The binder covers a surface of the Lactobacillus Lj928 prophage protein that centres on a strand near the C-terminus, flanked by helices and by loops bearing charged side chains. It is a minibinder of 82 residues. All structures and binding effects described here are computed, and none is measured.

Target sequence: MKQINSIITLRHFEKDEPLIIYSPEYAEILSMRMLNKIAELSAYVYDDDSFYDLDKEMTYGSNSYIVDRKPSTYRNLYVNAKDIIMIQEAYIDLDNH

Starting binder: GLRFVFRKRNGELVSIPFSELIKDVLAGKDSEDVIVISKEEKPDKTIVRMRFRGADYYSTLIVTKNGYYRKADLSEPVPDDQ

Backbone model:
Amino acid sequence: MKQINSIITLRHFEKDEPLIIYSPEYAEILSMRMLNKIAELSAYVYDDDSFYDLDKEMTYGSNSYIVDRKPSTYRNLYVNAKDIIMIQEAYIDLDNH
Amino acid sequence: GLRFVFRKRNGELVSIPFSELIKDVLAGKDSEDVIVISKEEKPDKTIVRMRFRGADYYSTLIVTKNGYYRKADLSEPVPDDQ
């Protein structure tokens, strides 16, 4: 069962648009990593290793939601912790909707 | 309940419950952690521009009957004097 357990906002170097990644890791654990210099994150990805974009794939209905395309897997990435500007707790079931 | 964590420009981490954030923001009320810049009510959604106190970015919260999402806006940094 695939679940998004956190939504992470990253500051891009020299870009004015944030990078949003969706992670199977819990926000509480990730928040502790924000205190380090380098933070390891697990990010859902598509088959081509591009970052999964739930906003593109989720369609809201009257009482529910549909996830059209699911992520293929997740990958580890290492970021400067100061580039993590926001972590949101989330519990989004990618398999059941 | 659900929480989120943001980083201030001084490096300090702030964790706040989402229920507290959404209550104040939808009421258009500033709080200890958030300043509401504008609120737009539409038939199917509410759009709120806001910023976290001490952060250097703005945020937009969009709330519908079925859910909500928010996006940081890094295109224009919040001046130090705000």

In the starting model, the binder's first strand pairs with the target strand, with binder R3, V5 and R7 making backbone hydrogen bonds to target E89, I87 and I85. Each mutant is made from the running best, which is initially this design. Changes always refer to binder residues.

## Mutant 1: N66→P

Binder N66 lies in a loop against target Y60. Judged against the running best, N66→P is predicted to confer diminished binding, and it is dropped. The mutant has no reliable bound pose. Proline restricts the backbone and lacks an amide hydrogen, so it may distort the loop.

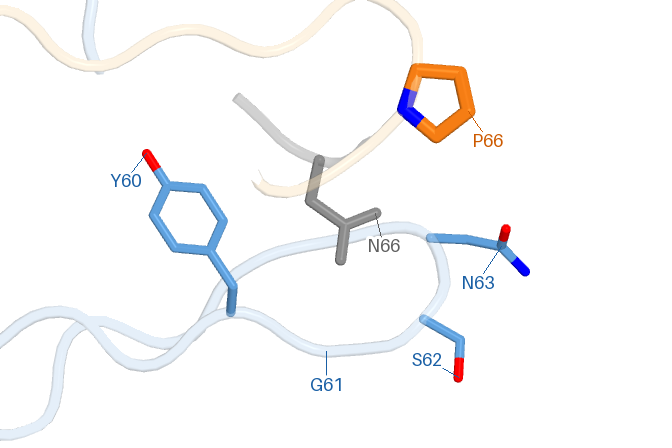
N66→P laid onto the earlier design's pose near target Y60, G61 and S62, with the old side chain gray, the new one orange and target residues blue. Dashes in these pictures mark polar contacts in a single prediction; the discussion ignores those that don't recur across predictions.

## Mutant 2: R7→F

Binder R7 hydrogen-bonds to the backbone of target M34, A81 and I84 and rests against M34 and K82. The R7→F variant is predicted to leave the binder less able to bind, and is set aside. Its placement is uncertain, probably because a phenyl ring cannot supply arginine's hydrogen bonds.

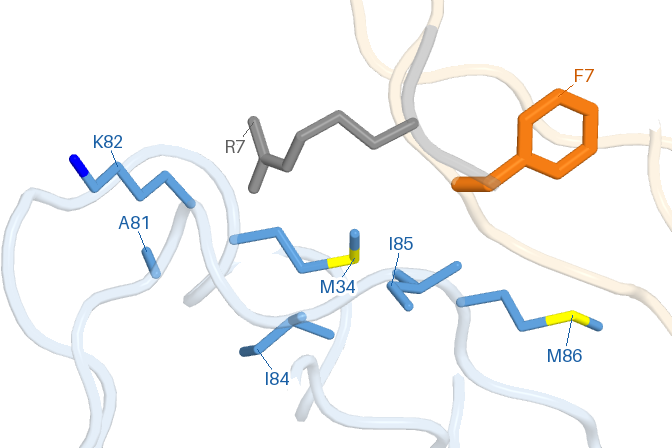
R7→F beside target M34, A81, K82 and I84.

## Mutant 3: F52→R + L74→S

Binder F52, in strand 4, touches target M86, while binder L74 lies against the target loop residues R11, D16 and P18. Compared with the running best, the pair produces looser predicted binding and is discarded. No dependable pose emerges. Both changes remove nonpolar surface, and either could be responsible.

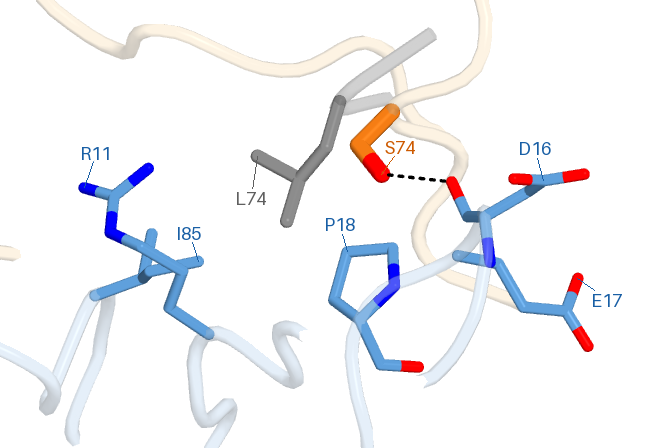
L74→S beside target R11, D16 and P18.

## Mutant 4: Y69→R

Binder Y69, in strand 6, makes no lasting contact with the target. In terms of predicted binding, Y69→R makes the binder superior to the running best, and it is carried forward. The arginine forms a salt bridge with target D55, and new contacts appear elsewhere, including binder F6 with target M86 and binder R70 with target T9. A flexible polar side chain probably suits this spot better than a ring, though the charge itself may not be essential.

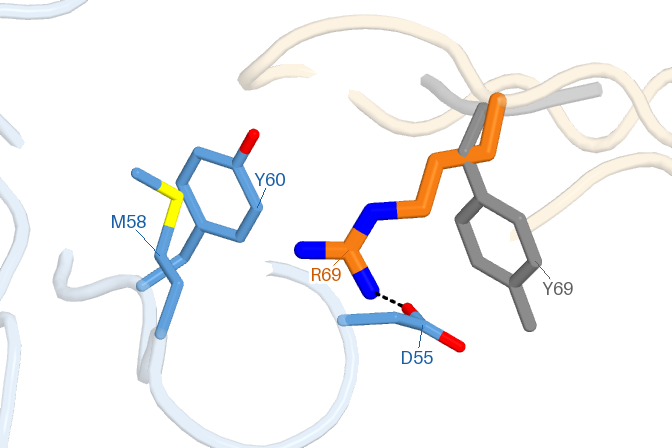
Y69→R near target D55, M58 and Y60.

## Mutant 5: F52→V + D56→W

Binder F52 sits by target M86, and the binder's loop residue D56 forms a salt bridge with target R11. Judged against the running best, the pair confers greatly diminished binding in the model and is dropped. The mutant cannot be placed reliably. Trading a charge pair for a bulky ring may be costly, but so may shrinking position 52.

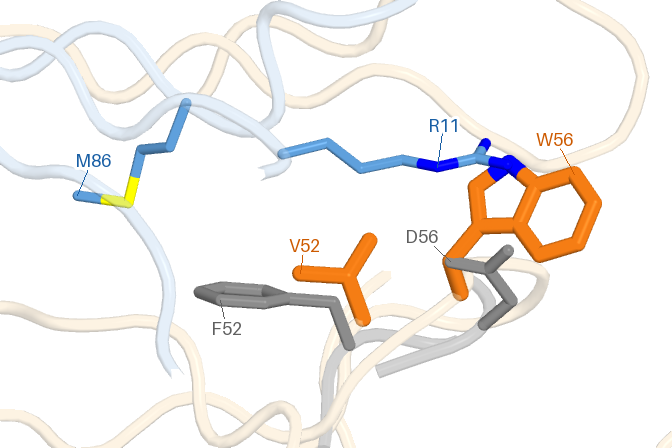
F52→V + D56→W with target R11 and M86.

## Mutant 6: G1→N

Binder G1 only grazes target E89. The G1→N variant is expected to leave the binder just as able to bind, so the running best stands. Asparagine makes the same faint contact, while binder R7 loses its packing on target I85 and binder R70 its bond to target T9. The chain's tip probably contributes little.

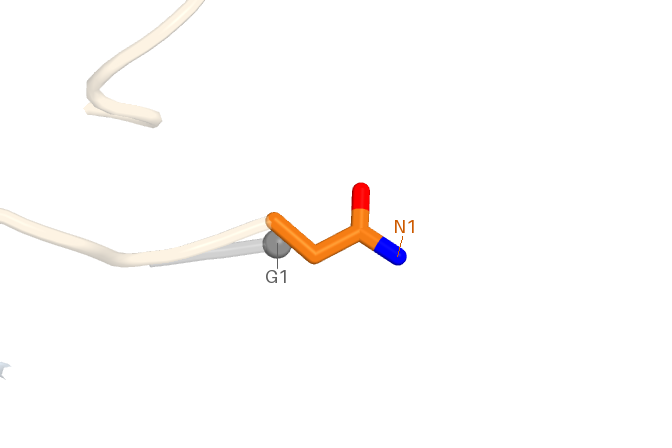
G1→N, with no target residue close enough to draw.

## Mutant 7: F6→Y + R69→Q

Binder F6, in strand 1, rests on target M86, and binder R69 pairs with target D55. Compared with the running best, these changes produce equivalent predicted binding and are not kept. The tyrosine only brushes target I85 and M86, and the glutamine hardly reaches D55. Unless the changes offset each other, that salt bridge seems dispensable.

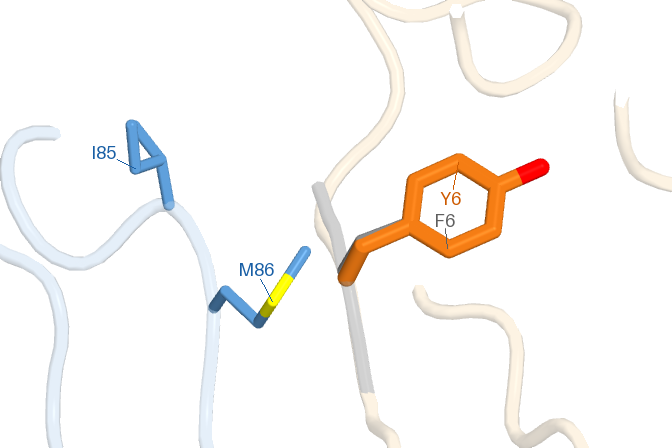
F6→Y beside target I85 and M86.

## Mutant 8: A72→W

Binder A72, in strand 6, sits against target P18. In terms of modelled binding, A72→W makes the binder far inferior to the running best, so alanine stays. No trustworthy pose results. A likely explanation is that the indole cannot fit a space suited to a methyl group.

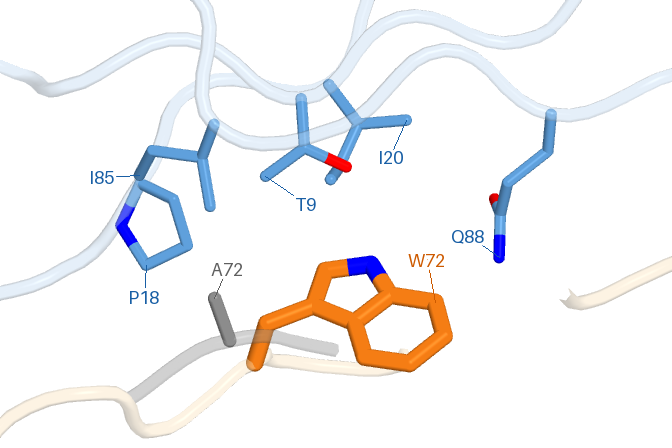
A72→W among target T9, P18, I20, I85 and Q88.

## Mutant 9: R70→I

Binder R70, also in strand 6, hydrogen-bonds to target T9 and touches M86. Judged against the running best, R70→I is predicted to confer greatly improved binding, and it joins Y69→R. Isoleucine gives up the hydrogen bond but stays on target M86. Binder Y57 now meets that methionine as binder F6 and F52 withdraw, and binder F18 reaches target Q88. A branched nonpolar residue favors strand geometry and probably matches the methionine better than a charged one.

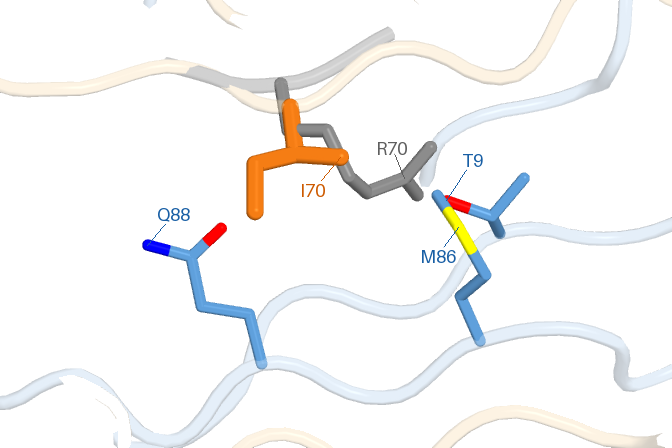
R70→I with target T9, M86 and Q88.

## Mutant 10: R7→L + Y68→S

Binder R7 bonds to the target backbone at M34, A81 and I84, whereas binder Y68 just skims target Q88. This variant is predicted to leave the binder less able to bind, and is dropped. Leucine retains only faint contact with target M34 and I85, serine has no steady partner, and contacts around target E89 rearrange. Lost arginine hydrogen bonds would fit with R7→F, although Y68→S may contribute.

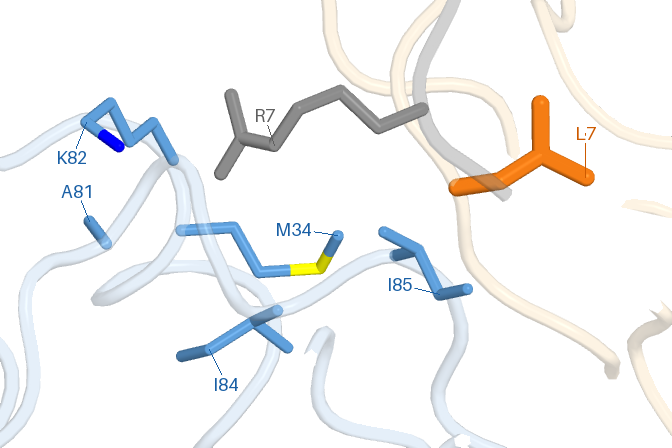
R7→L near target M34, A81, I84 and I85.

## Mutant 11: L13→T + D56→Q

Binder L13, in strand 2, covers the target helix residues M34 and L35, and binder D56 pairs with target R11. Compared with the running best, the changes produce looser computed binding and are discarded. Threonine keeps only target M34, glutamine reduces the salt bridge to a hydrogen bond, and binder Y57 loses its bond to target I85. Reduced helix coverage, the missing charge or both could explain the result.

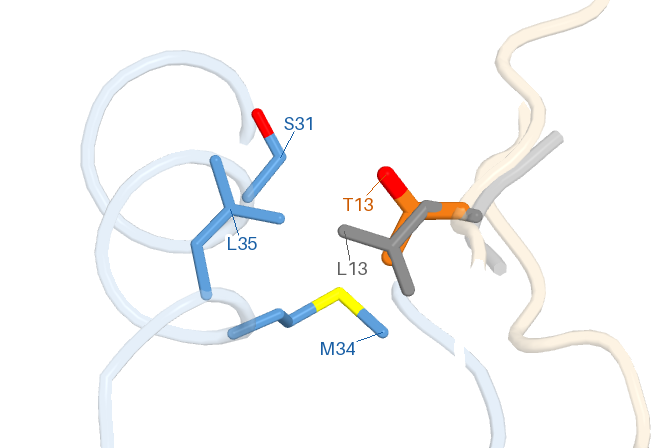
L13→T beside target S31, M34 and L35.

## Mutant 12: S75→N

Binder S75, in a loop, leans on target D16. In terms of predicted binding, S75→N puts the binder on par with the running best, which is retained. Asparagine keeps the contact, though binder L74 loses a backbone hydrogen bond to target D16. Either small polar residue appears adequate here.

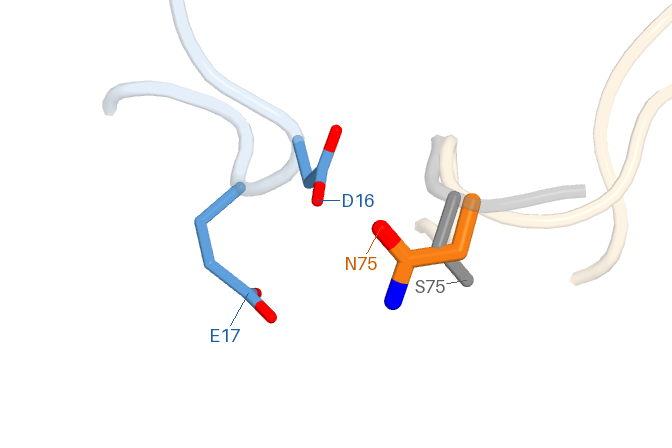
S75→N next to target D16 and E17.

## Mutant 13: F4→S

Binder F4, in strand 1, lies across target M86 and Q88. Judged against the running best, F4→S is expected to confer diminished binding, and it is dropped. The binder shifts: serine takes over the backbone bonds to target E89 from binder R3, and binder F6 meets target A27 and E28. Nonpolar bulk at position 4 probably helps hold the strands in register.

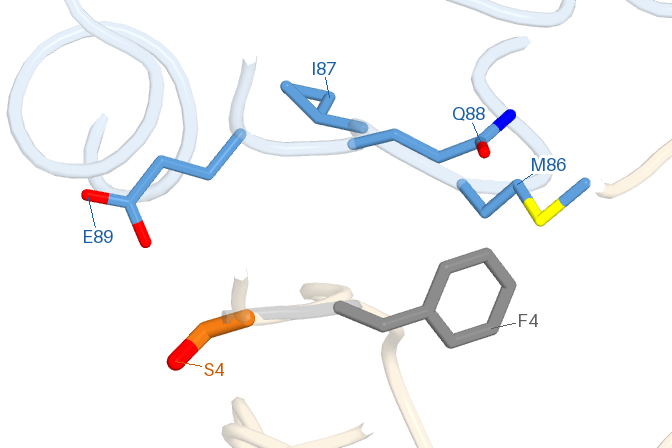
F4→S along target M86, I87, Q88 and E89.

## Mutant 14: F52→H + S59→F

Binder F52 and S59, in strands 4 and 5, both make only glancing contact with target M86. This variant is predicted to leave the binder far less able to bind, and is set aside. The new phenylalanine and binder F6 settle on target M86, histidine has no steady contact, and binder R7 loses contacts with target K82, I84 and I85. Crowding around the methionine may dislodge the arginine, but neither change is tested alone.

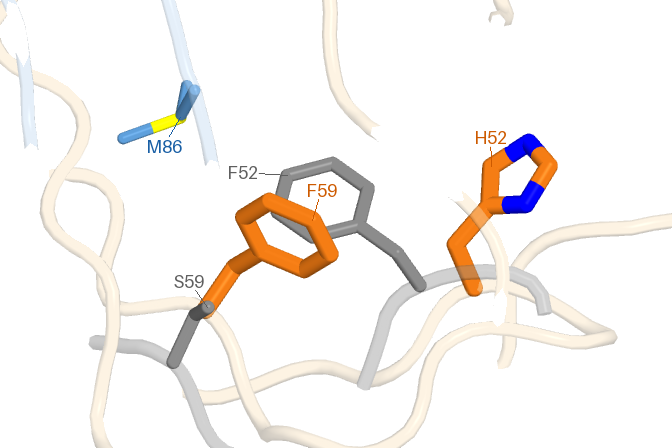
F52→H + S59→F around target M86.

## Mutant 15: F4→L + N66→K

Binder F4 touches target M86 and Q88, and binder N66 touches target Y60. Compared with the running best, the pair produces equivalent modelled binding and is not adopted. Both new side chains keep the old partners, while binder F52 replaces binder Y57 on target M86. Leucine seems large enough to stand in for the ring.

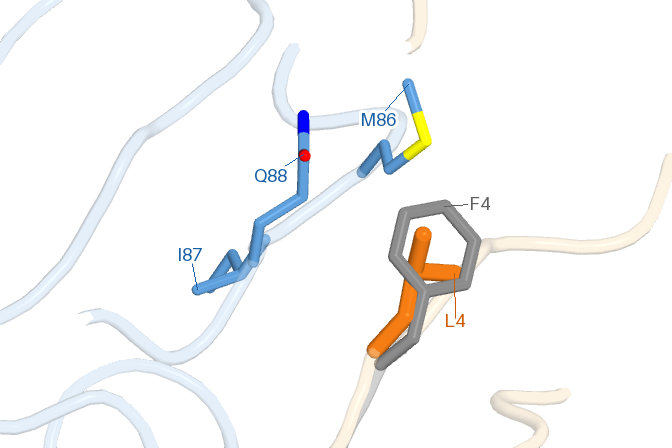
F4→L beside target M86, I87 and Q88.

## Mutant 16: F4→L + Y57→F

Binder F4 spans target M86 and Q88, and the binder's loop residue Y57 rests on target I85 and M86, hydrogen-bonding to the I85 backbone. In terms of predicted binding, the pair makes the binder superior to the running best, and both changes are carried forward. Leucine keeps both partners, phenylalanine keeps only the packing on target I85, and binder I70 gains a backbone hydrogen bond to target Q88 as binder F18 leaves it. Since F4→L brings no gain alongside N66→K, removing the hydroxyl beside a nonpolar residue may be what helps, but Y57→F is not isolated.

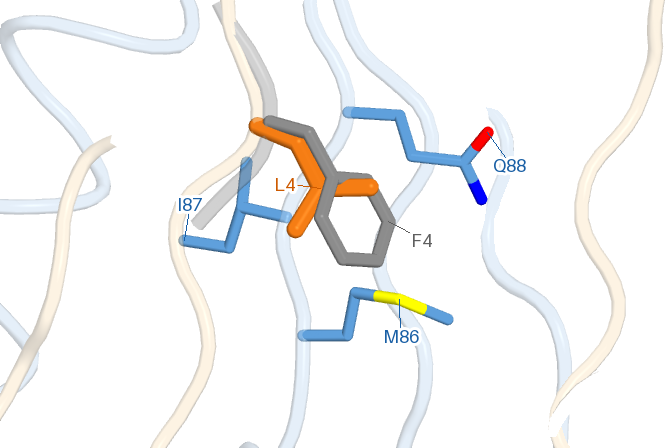
F4→L with target M86, I87 and Q88.

## Mutant 17: L4→Y

Binder L4 now lies on target M86 and Q88. Judged against the running best, L4→Y is predicted to confer sharply diminished binding, so leucine stays. Tyrosine touches the same residues, and binder L74 gains target I85, so the contacts do not explain the loss. As phenylalanine is tolerated, the hydroxyl may be poorly accommodated.

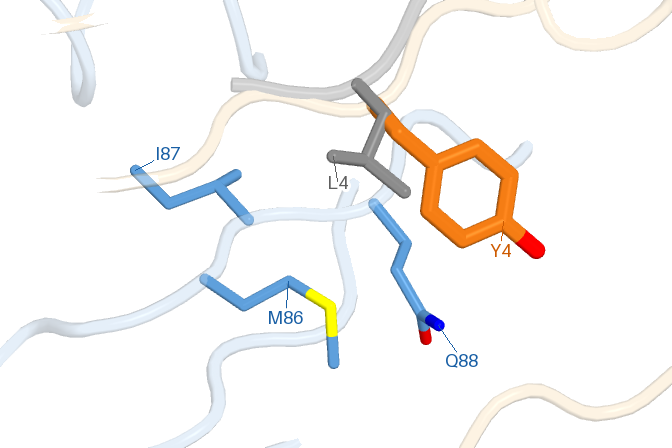
L4→Y beside target M86, I87 and Q88.

## Mutant 18: R3→K + L4→I

Binder R3 bonds through its backbone to target E89, and binder L4 contacts target M86 and Q88. This variant is expected to leave the binder just as able to bind, and is not kept. Lysine preserves those bonds and adds packing on target E89, while isoleucine keeps leucine's partners. Both conservative changes probably leave the strand pairing intact.

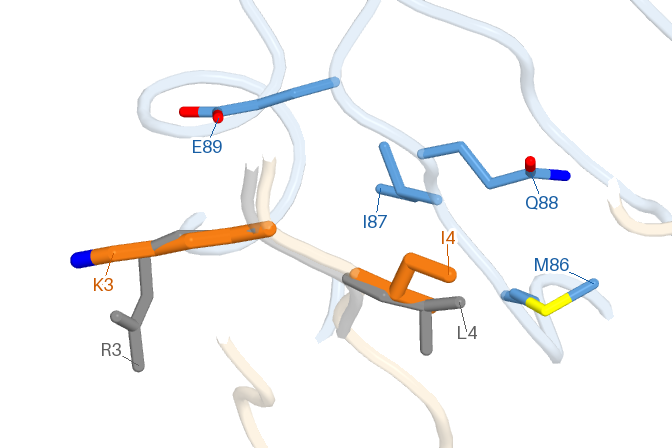
R3→K + L4→I along target M86, I87, Q88 and E89.

## Mutant 19: L4→I + L13→K

Binder L4 meets target M86 and Q88, and binder L13 meets target M34 and L35. Compared with the running best, the pair produces equivalent predicted binding and is not adopted. Isoleucine again keeps both contacts. Lysine leaves target M34 but lies along S31 and L35 and hydrogen-bonds to the S31 backbone, so its long aliphatic stem may substitute for leucine.

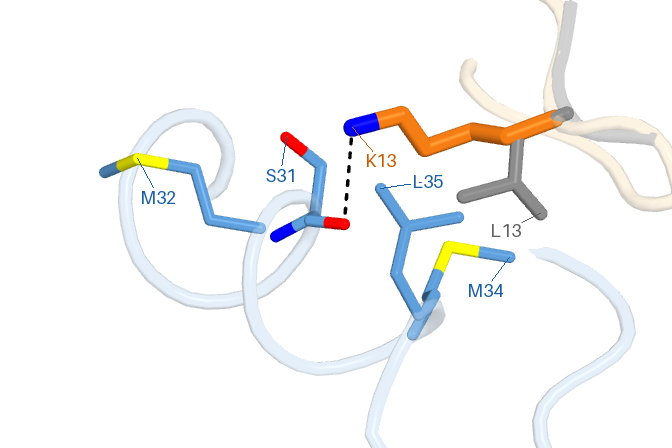
L13→K beside target S31, M32, M34 and L35.

## The best design

Mutant 16 is the overall best, carrying F4→L + Y57→F + Y69→R + R70→I. It is predicted to bind far better than the start, and its interface is modelled with confidence.

Final binder: GLRLVFRKRNGELVSIPFSELIKDVLAGKDSEDVIVISKEEKPDKTIVRMRFRGADFYSTLIVTKNGYRIKADLSEPVPDDQ

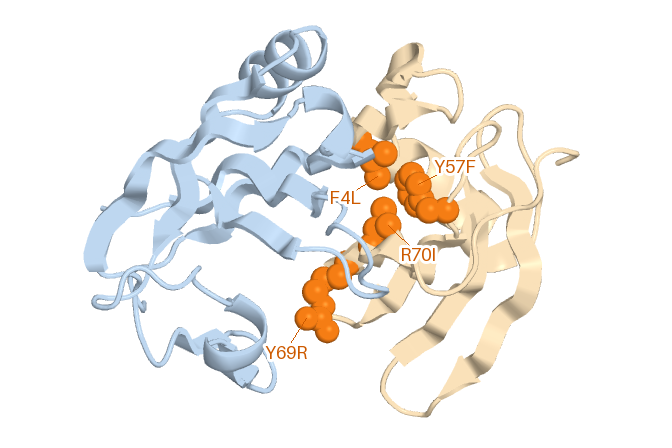
The whole final complex, with the target pale blue, the binder pale orange and side chains that differ from the start as orange spheres.

## What the predictions favor

The predictions favor a binder strand paired with target I85 to E89. On that strand, position 7 wants arginine to reach the target backbone, and position 4 wants a nonpolar side chain such as leucine, isoleucine or phenylalanine. Beside target M86, isoleucine at binder position 70 gives the largest predicted gain, and the best design also sets binder F57 against target I85.

Around this core, the favored designs keep binder D56 opposite target R11, a small residue at binder position 72 against target P18, and binder L74 on the same target loop, although the evidence for 56 and 74 comes from paired changes. Binder position 69 suits arginine or apparently glutamine, and position 13 accepts leucine or lysine. Binder positions 1, 3 and 75 tolerate the changes tried.

The predictions argue against phenylalanine at binder position 7, serine or tyrosine at 4, proline at 66 and tryptophan at 72. Every pair that replaces binder F52 also fares worse, including the one that adds a ring at 59, so extra bulk near target M86 is no guarantee of better predicted binding.